Engineer: The target is an ABM domain-containing protein from Bacteroidota: MKSKYLYYGKLTAKLGYREELLSILLEASKMVSSAKGCQLYVLGKEENDLNSIYITEIWDSKSDHDDSLNIEEVRNLIKKAMPILEKQPEKGKEIEILGGIGIE

The starting binder is a nanobody: QLQLQESGPGLVKPSETLSLTCTVSGGSLNTRNYAWSWIRQPPGKGLEWIGHIFNDGSTIYNPSLENRVTISVDTSKNQFSLKLSSVTAADTAVYYCARFTLPSLLSLSIDYRGQGTLVTVSS

Predicted starting complex, target first:
Amino acid sequence: MKSKYLYYGKLTAKLGYREELLSILLEASKMVSSAKGCQLYVLGKEENDLNSIYITEIWDSKSDHDDSLNIEEVRNLIKKAMPILEKQPEKGKEIEILGGIGIE
Amino acid sequence: QLQLQESGPGLVKPSETLSLTCTVSGGSLNTRNYAWSWIRQPPGKGLEWIGHIFNDGSTIYNPSLENRVTISVDTSKNQFSLKLSSVTAADTAVYYCARFTLPSLLSLSIDYRGQGTLVTVSS
């Protein structure tokens, strides 16, 4: 069985825009909720970083993740999000899952 | 190995158009799931996103520059270009071309970037 794919990233909003960024990311989560191979899409915050949202995704494979990217939907989300980001998105981490509880 | 190289004039007069070209080698502009981008860094400041062009020719621009910027592609030369009209001293910056991967819906990241070229706007 192929290893599952984990993506971990962070987006930082301009001051006062964190909740708008969250709304945009929640819209994105709905778009992938029925996508083939999407096992988890979680948005979180860190106590000491009030302007950032952390994104954790788990997919059955990297190819399932890549196939979920509809370029029109991605462009629409980028158009909404990029103006309210404080800085360019940093490269996230692409991680091969080696095991654990809650995944099979 | 993919490489990106900026080219164009290093000095531009106020009110004129800044024009840069990015030549891509070791890869193709037609590859899906990438955005081809222009970024700049004004002196003493952080990186500022200018815009993206996708393999289908569609573009997304930073709203603060939207009315002055055009990004285009020439697939026969494997090049993409930036034009920024009506420049002022505030447009002085190091300009980079870059490829962004699309590893998630909103998590664009740079996987390749050119060395950058300084463009000075001065009389």
């Amino acid at each position: 069985m192929k290893s599952k794919y984990l993506y971990y990233g962070k987006l930082t909003a301009k001051l006062g825009y964190r909740e708008e960024l969250l709304s945009i990311l929640l819209e994105a989560s709905k778009m992938v909720s029925s996508a083939k191979g999407c096992q988890l899409y979680v948005l979180g915050k860190e106590e000491n970083d009030l302007n950032s949202i952390y994104i954790t995704e788990i997919w059955d494979s990297k190819s399932d993740h890549d196939d979920s990217l509809n370029i029109e939907e991605v462009r629409n989300l980028i158009k909404k999000a990029m103006p309210i980001l404080e800085k360019q998105p940093e490269k996230g981490k692409e991680i091969e899952i080696l095991g654990g509880i809650g995944i099979e | 190995q993919l490489q990106l190289q900026e080219s164009g004039p290093g000095l531009v007069k106020p009110s004129e158009t800044l024009s840069l070209t990015c030549t891509v080698s070791g890869g193709s502009l037609n590859t899906r799931n990438y955005a081809w981008s222009w970024i700049r860094q004004p002196p003493g400041k952080g990186l500022e996103w200018i815009g993206h062009i996708f393999n289908d020719g569609s573009t997304i621009y930073n709203p603060s520059l939207e009315n002055r910027v055009t990004i285009s592609v020439d697939t026969s030369k494997n090049q993409f270009s930036l034009k920024l009209s009506s420049v002022t001293a505030a447009d002085t910056a190091v300009y980079y071309c870059a490829r962004f991967t699309l590893p998630s819906l909103l998590s664009l990241s740079i996987d390749y970037r050119g060395q950058g070229t300084l463009v000075t706007v001065s009389s």

How does it sit?

Analyst: Its CDR3 lies across target helices and strands. Binder Leu105 and Leu106 meet a hydrophobic surface including target Leu25, Ala28 and Leu77, while binder Ser104 hydrogen-bonds to target Glu57. CDR2 gathers around target Arg75. Numbering is sequential along each chain, without an antibody scheme. All structures and binding changes here are computed predictions, not observations.

Engineer: Does p.Leu102Met, in CDR3, improve on the starting design?

Analyst: Yes, predicted binding improves. Leucine touches target Val74, and methionine keeps that contact while adding Leu69. Its longer, flexible chain may span this hydrophobic patch better, although contacts also change elsewhere. This variant becomes the parent, the best design so far, on which the next is built.

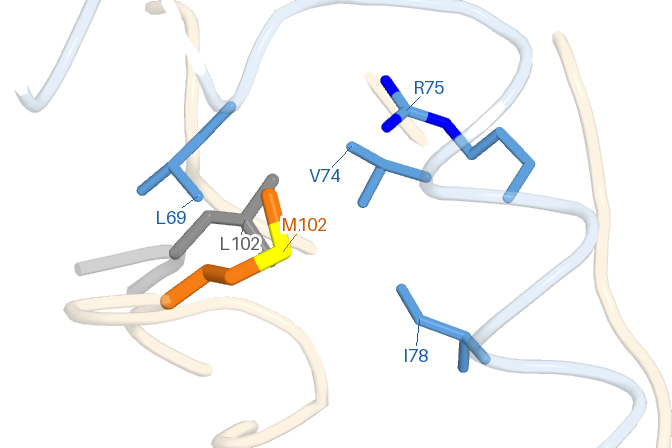
The p.Leu102Met site near target Leu69 and Val74, with the old side chain gray, the new one orange and target residues blue. The close-ups each come from a single predicted structure, whose polar contacts are dashed; only those that persist from model to model count as bonds in the text.

Engineer: What is the net effect of p.Leu105Pro, further along CDR3?

Analyst: A predicted loss in binding, so the parent stays. Leucine reaches target Ala28, Leu69 and Val74, whereas proline meets Ala28 and Val32, and the binder shifts position. Giving up Leu69 and Val74 may be the cost of the compact ring in this parent.

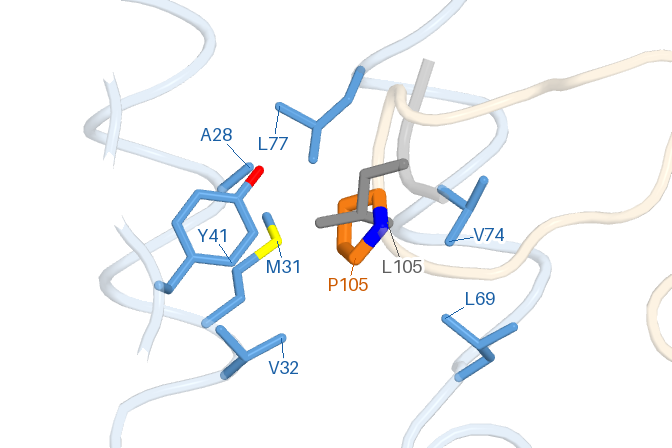
The p.Leu105Pro site with target Ala28, Val32, Leu69 and Val74.

Engineer: How does the CDR3 replacement p.Ser107Ile alter the interaction?

Analyst: The modelled interaction is enhanced. Serine hydrogen-bonds to target Tyr7, while isoleucine nestles among Tyr7, Leu11, Ile55 and Pro89. Filling this largely nonpolar pocket probably outweighs the lost bond. Binder Glu66 also gains a salt bridge to target Lys79. Ile107 is carried forward.

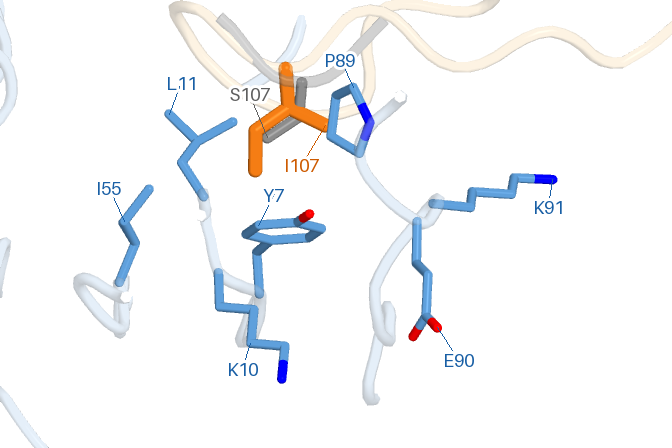
The p.Ser107Ile site with target Tyr7, Leu11, Ile55 and Pro89.

Engineer: Does p.Leu105Trp make this a better binder?

Analyst: No, it is predicted to be about the same, and leucine stays. Tryptophan keeps target Ala28, Val32 and Val74, trades Leu69 for Met31, Ile71 and Leu77, and hydrogen-bonds to Ser68. The salt bridge to target Lys79 disappears. There seems to be room for a large ring, but touching more surface brings no clear benefit.

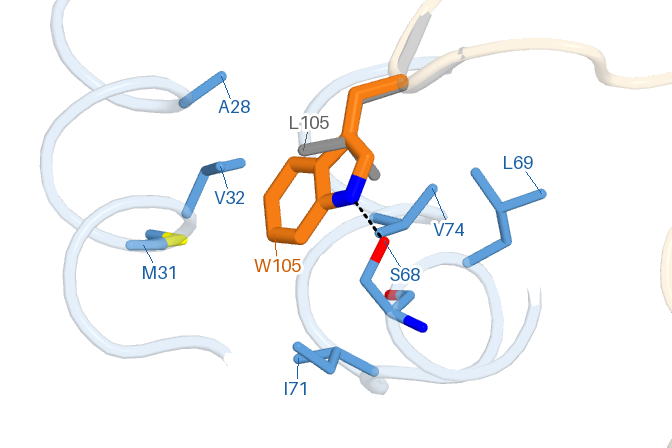
The p.Leu105Trp site with target Met31, Val32, Ser68 and Ile71.

Engineer: Compared with the parent, does p.Leu106Glu in CDR3 improve binding?

Analyst: No, predicted binding declines sharply. Leucine rests against target Leu25, Leu77 and Ile78. The variant cannot be placed reliably, so its contacts are unknown. A likely explanation is the cost of stripping water from a charged group to bury it among hydrocarbon side chains.

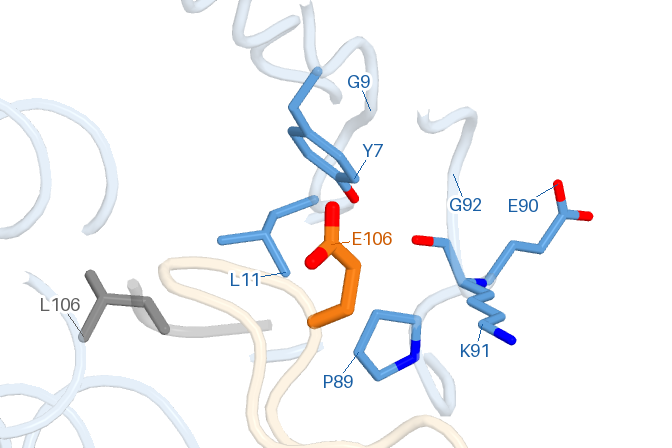
The p.Leu106Glu variant laid onto the parent's pose, with target Tyr7, Leu11 and Pro89.

Engineer: And the net effect of p.Leu106Tyr?

Analyst: A net loss in computed binding, so Leu106 remains. Tyrosine keeps target Leu25 and Leu77, loses Ile78, reaches others including Leu11 and Ile55, and hydrogen-bonds to Tyr41. Meanwhile, binder Asp56 and Ser58 lose their salt bridge and hydrogen bond to target Arg75. Accommodating the ring may disturb the hold of CDR2.

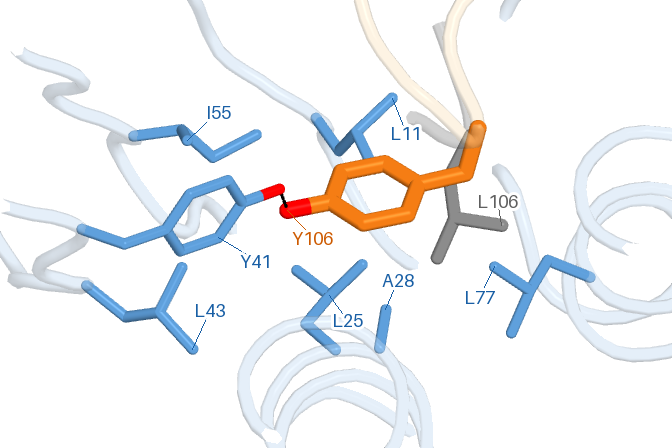
The p.Leu106Tyr site with target Leu11, Leu25, Tyr41 and Leu77.

Engineer: How does p.Phe54Trp, in CDR2, change the interaction?

Analyst: It leaves predicted binding essentially unaltered and is not kept. Phenylalanine lies against target Arg75, and tryptophan extends to Ile78 too, while binder Met102 loses target Leu69. Either aromatic face may be enough to cover the arginine.

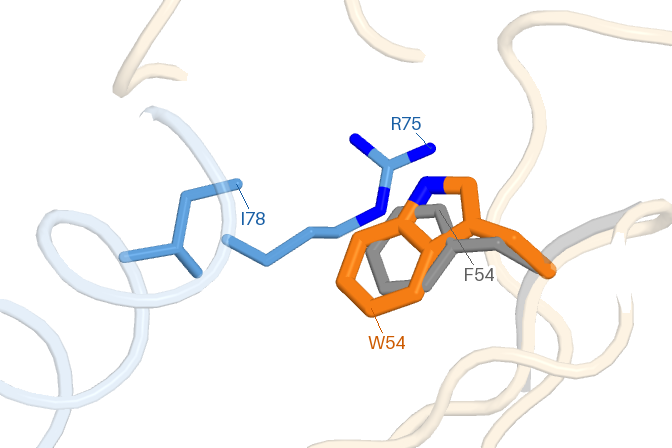
The p.Phe54Trp site with target Arg75 and Ile78.

Engineer: Is the binder better with p.Asn33Phe, in CDR1?

Analyst: No, it is expected to bind much as before, so asparagine stays. Asparagine touches target Leu69 and hydrogen-bonds to Asn70 and the Asp66 backbone. Phenylalanine only grazes target Asp66 and Leu69. Those bonds may add little net stability, perhaps because water can replace them.

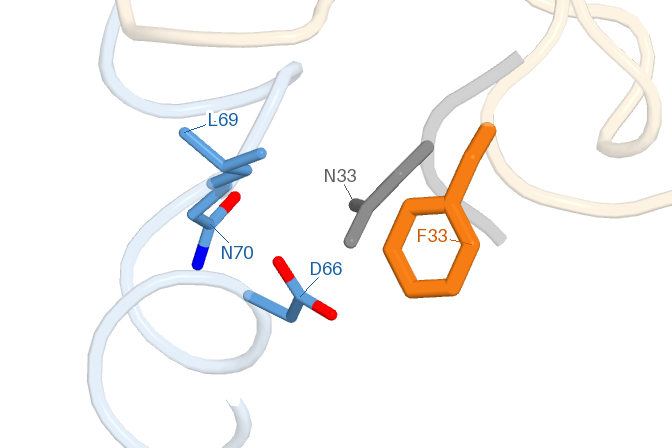
The p.Asn33Phe site with target Asp66, Leu69 and Asn70.

Engineer: Back in CDR3, does p.Ser104Lys improve on the parent?

Analyst: No, modelled binding falls steeply. Serine sits against target Tyr7 and hydrogen-bonds to Glu57. Lysine keeps Tyr7 but loses that bond, reaching target His65 and forming a salt bridge with Glu94. Binder Arg32 also loses its salt bridge to target Asp67. The long, charged chain probably fits poorly where the small hydroxyl sits, and serine is retained.

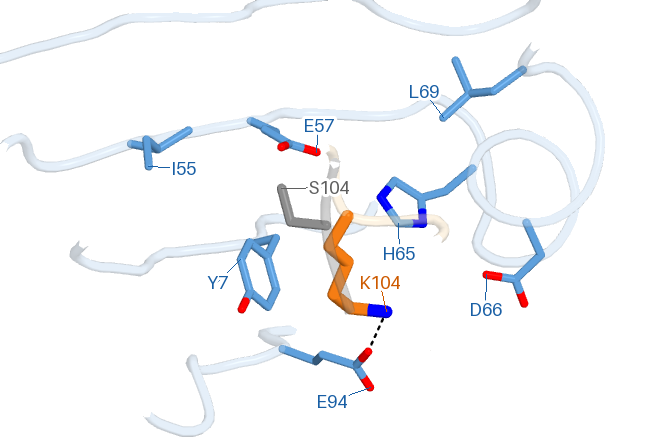
The p.Ser104Lys site with target Tyr7, Glu57, His65 and Glu94.

Engineer: What is the net effect of p.Pro103Ile, next door?

Analyst: A predicted gain, and Ile103 joins the parent. Proline touches target Tyr7 and Lys91 and makes a backbone hydrogen bond to His65. Isoleucine keeps only Lys91, while binder Leu105 trades target Leu69 for Tyr41. The contacts do not explain the gain, though releasing proline's backbone constraint might help the loop settle.

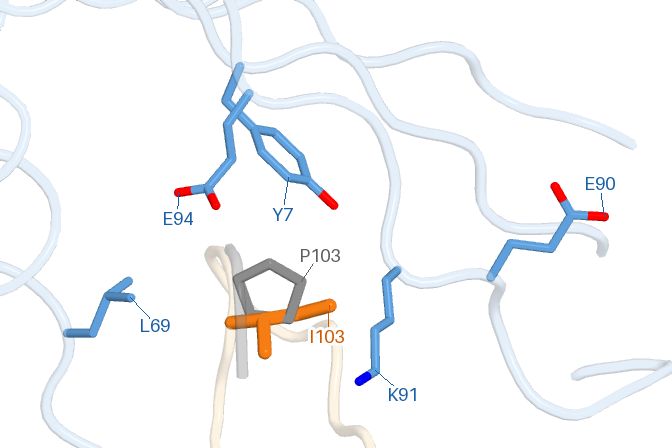
The p.Pro103Ile site with target Tyr7 and Lys91.

Engineer: How does p.Leu105Pro alter the interaction in this parent?

Analyst: The computed interaction is about as strong as before, and leucine stays. Here both residues meet target Ala28, Met31, Val32 and Tyr41. Proline now sacrifices none of leucine's partners, which may explain why the earlier penalty is absent. A replacement's effect can depend on the surrounding loop.

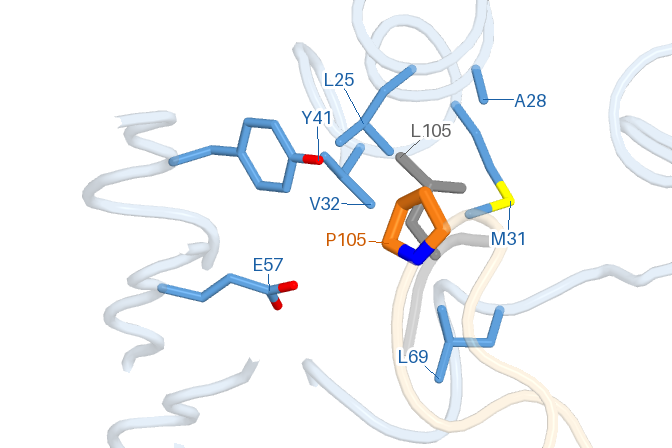
The p.Leu105Pro site with target Ala28, Met31, Val32 and Tyr41.

Engineer: Does p.Ile107Gly make a better binder?

Analyst: No, a far worse one by prediction, so it is dropped. Isoleucine fills the space among target Tyr7, Leu11, Ile55 and Pro89, while glycine hardly reaches Leu11 and Pro89. Binder Ser104 also loses its bond to target Glu57. Removing the side chain probably empties the pocket and loosens the loop.

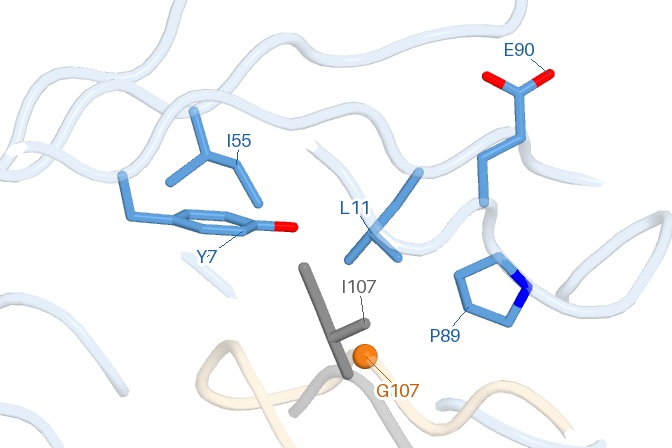
The p.Ile107Gly site with target Tyr7, Leu11, Ile55 and Pro89.

Engineer: Does binding improve with p.Asn55His, in CDR2?

Analyst: No, predicted binding is on a par, and the parent stands. Asparagine hydrogen-bonds to target Glu72 and Arg75, whereas histidine merely brushes Asn70 and Arg75. Those bonds seem dispensable, although a new one from binder Ser109 to target Gln88 may compensate.

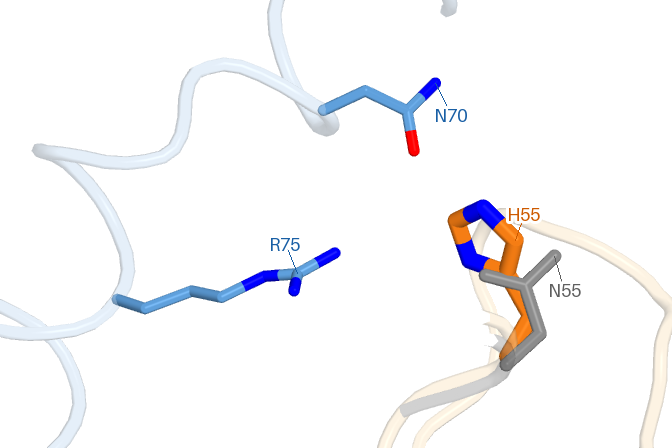
The p.Asn55His site, with the parent laid onto the variant's pose, beside target Asn70 and Arg75.

Engineer: What net effect does p.Leu106Ile have?

Analyst: Essentially none is predicted, so leucine remains. Isoleucine keeps target Leu25, Ala28 and Leu77, gains Leu11, and gives up Ile24, Val74 and Ile78. Taken with glutamate and tyrosine, this suggests that moderate size and nonpolar character matter more here than the exact branching.

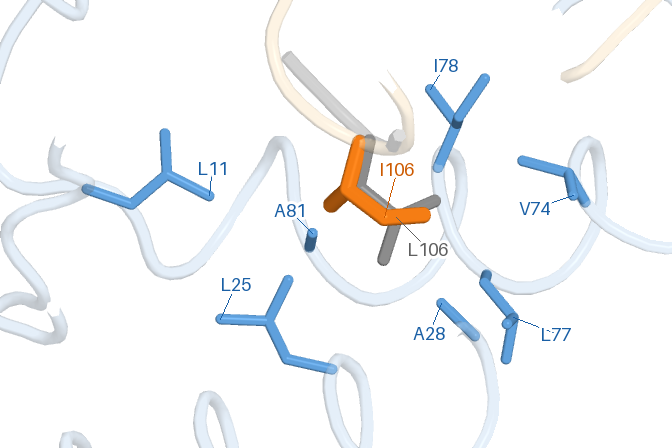
The p.Leu106Ile site with target Leu11, Leu25, Ala28 and Leu77.

Engineer: How does p.Ile107Val affect the interaction?

Analyst: Its modelled strength is about the same, and isoleucine stays. Valine, one carbon smaller, holds target Leu11 and Pro89 but loses Tyr7 and Ile55. Unlike serine or glycine, it apparently supplies enough hydrophobic bulk for the pocket.

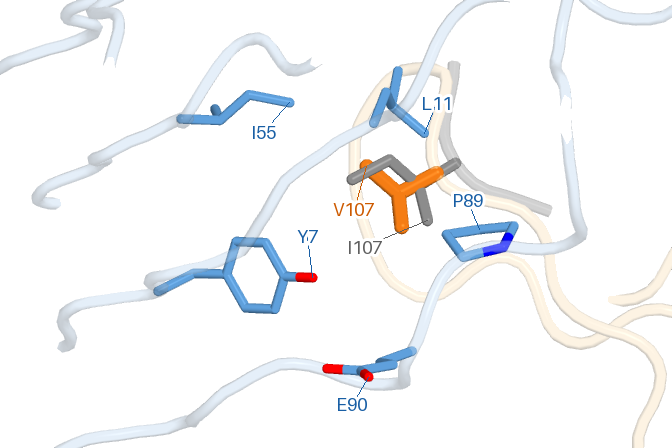
The p.Ile107Val site with target Tyr7, Leu11, Ile55 and Pro89.

Engineer: Do p.Ser58Tyr and p.Ile60Val together, both in CDR2, make a better binder?

Analyst: No, a worse one is predicted, and neither is kept. In this parent, binder Ser58 hydrogen-bonds to target Lys79; tyrosine instead leans on Arg75 and bonds to Asn76. Binder Ile60 touches target Lys79 and Pro83, while valine retains only Lys79. Either the altered bonding or the reduced packing could be responsible.

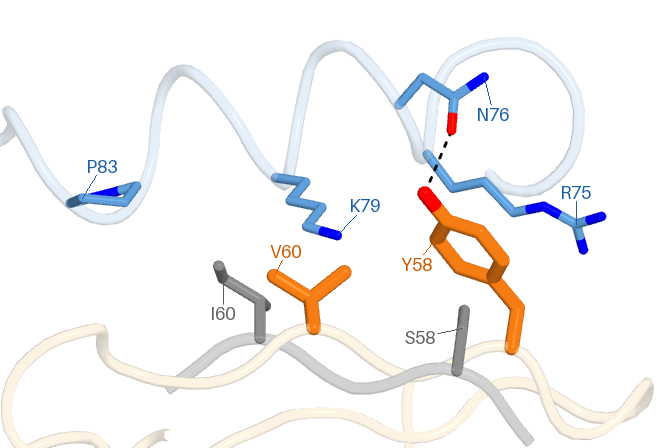
The p.Ser58Tyr and p.Ile60Val sites with target Arg75, Asn76, Lys79 and Pro83.

Engineer: Does pairing p.Thr101Arg with p.Ser109Tyr in CDR3 improve binding?

Analyst: Yes, predicted binding improves, and both are carried forward. Threonine has no consistent target partner, whereas arginine forms a salt bridge with target Glu94, despite the nearby positive charges of Lys62 and Lys91. Serine only skims target Gln88 and Lys91, while tyrosine lies against Glu90 and Lys91. Charge pairing and the ring's broad surface may both help, but their contributions cannot be separated.

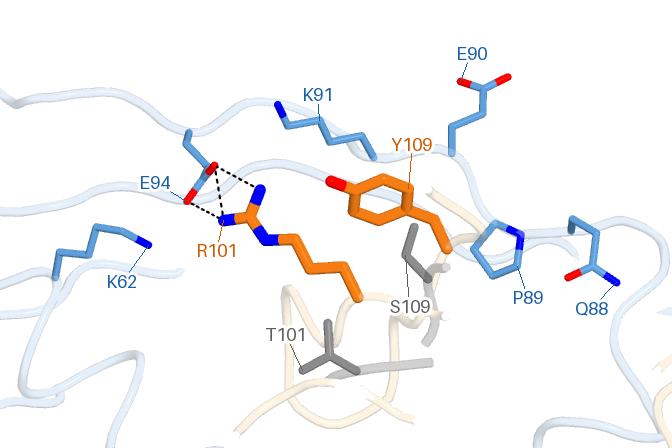
The p.Thr101Arg and p.Ser109Tyr sites with target Lys62, Glu90, Lys91 and Glu94.

Engineer: What is the net effect of p.Ile103Met with p.Leu105Met?

Analyst: No appreciable change in computed binding, so neither is adopted. At binder position 103, methionine keeps target Tyr7, Glu94 and the backbone bond to His65, and adds Lys91. At 105, it keeps target Ala28, Val32 and Val74 while exchanging Leu69 for Met31 and Ser68. The pair seems to offer equivalent nonpolar packing.

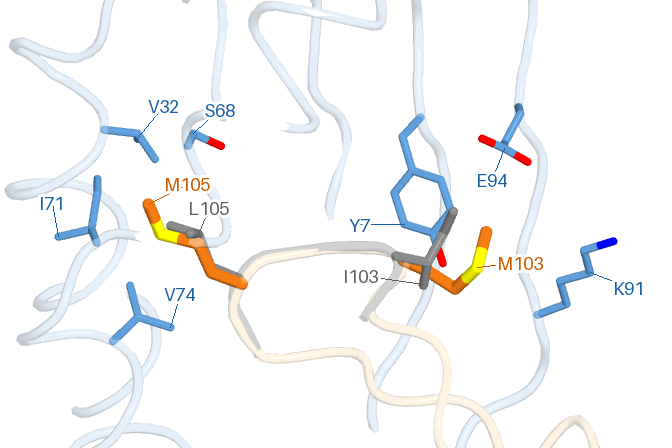
The p.Ile103Met and p.Leu105Met sites with target Tyr7, Val32, Val74 and Glu94.

Engineer: How does p.Ile60Lys alter the interaction?

Analyst: The predicted interaction is greatly diminished, and isoleucine stays. Isoleucine lies against target Arg75, Ile78 and Lys79. Lysine gains a hydrogen bond to target Asn76 but loses Ile78, while remaining beside Arg75 and Lys79. Lost hydrophobic packing and repulsion between positive charges are plausible causes.

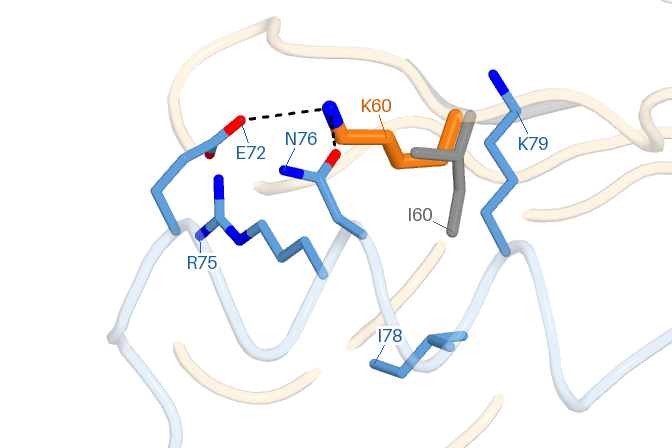
The p.Ile60Lys site with target Arg75, Asn76, Ile78 and Lys79.

Engineer: Which design is best overall?

Analyst: The one carrying p.Thr101Arg, p.Leu102Met, p.Pro103Ile, p.Ser107Ile and p.Ser109Tyr. It is predicted to bind far better than the start, with a confidently modelled interface. Its sequence is: QLQLQESGPGLVKPSETLSLTCTVSGGSLNTRNYAWSWIRQPPGKGLEWIGHIFNDGSTIYNPSLENRVTISVDTSKNQFSLKLSSVTAADTAVYYCARFRMISLLILYIDYRGQGTLVTVSS

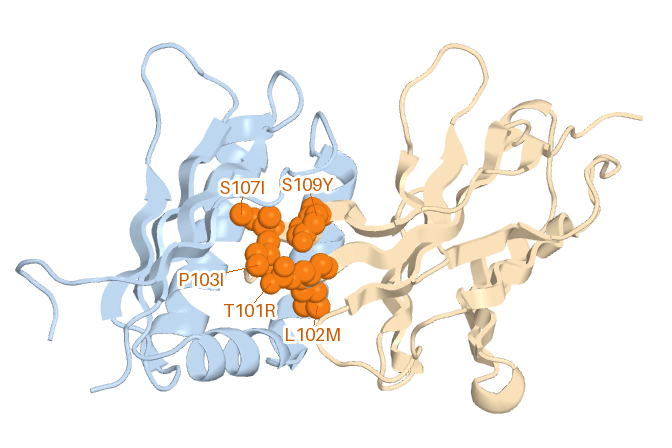
The whole final complex, with the target pale blue, the binder pale orange and side chains that differ from the start as orange spheres.

Engineer: What does this target want from a binder?

Analyst: The predictions favor a hydrophobic CDR3 with well-placed polar partners. Binder position 106 suits leucine or isoleucine against target Leu25 and Leu77, and position 107 suits isoleucine or valine near target Leu11. Methionine is preferred to leucine at 102, and isoleucine to proline at 103. Position 105 accepts varied nonpolar shapes, though tolerance of proline depends on the parent.

They also favor a small serine at binder position 104, facing target Glu57, and binder Arg101 and Tyr109 as a pair near target Glu94 and Lys91. In CDR2, the favored arrangement keeps Ile60 against the target helix, with Asp56 and Ser58 engaging target Arg75.

The predictions argue against glutamate or tyrosine at binder position 106, glycine at 107, lysine at 104 or 60, and Tyr58 combined with Val60. Larger rings at 33, 54, 55 or 105 bring no expected gain, so added bulk seems useful only where it fits the target's shape and chemistry.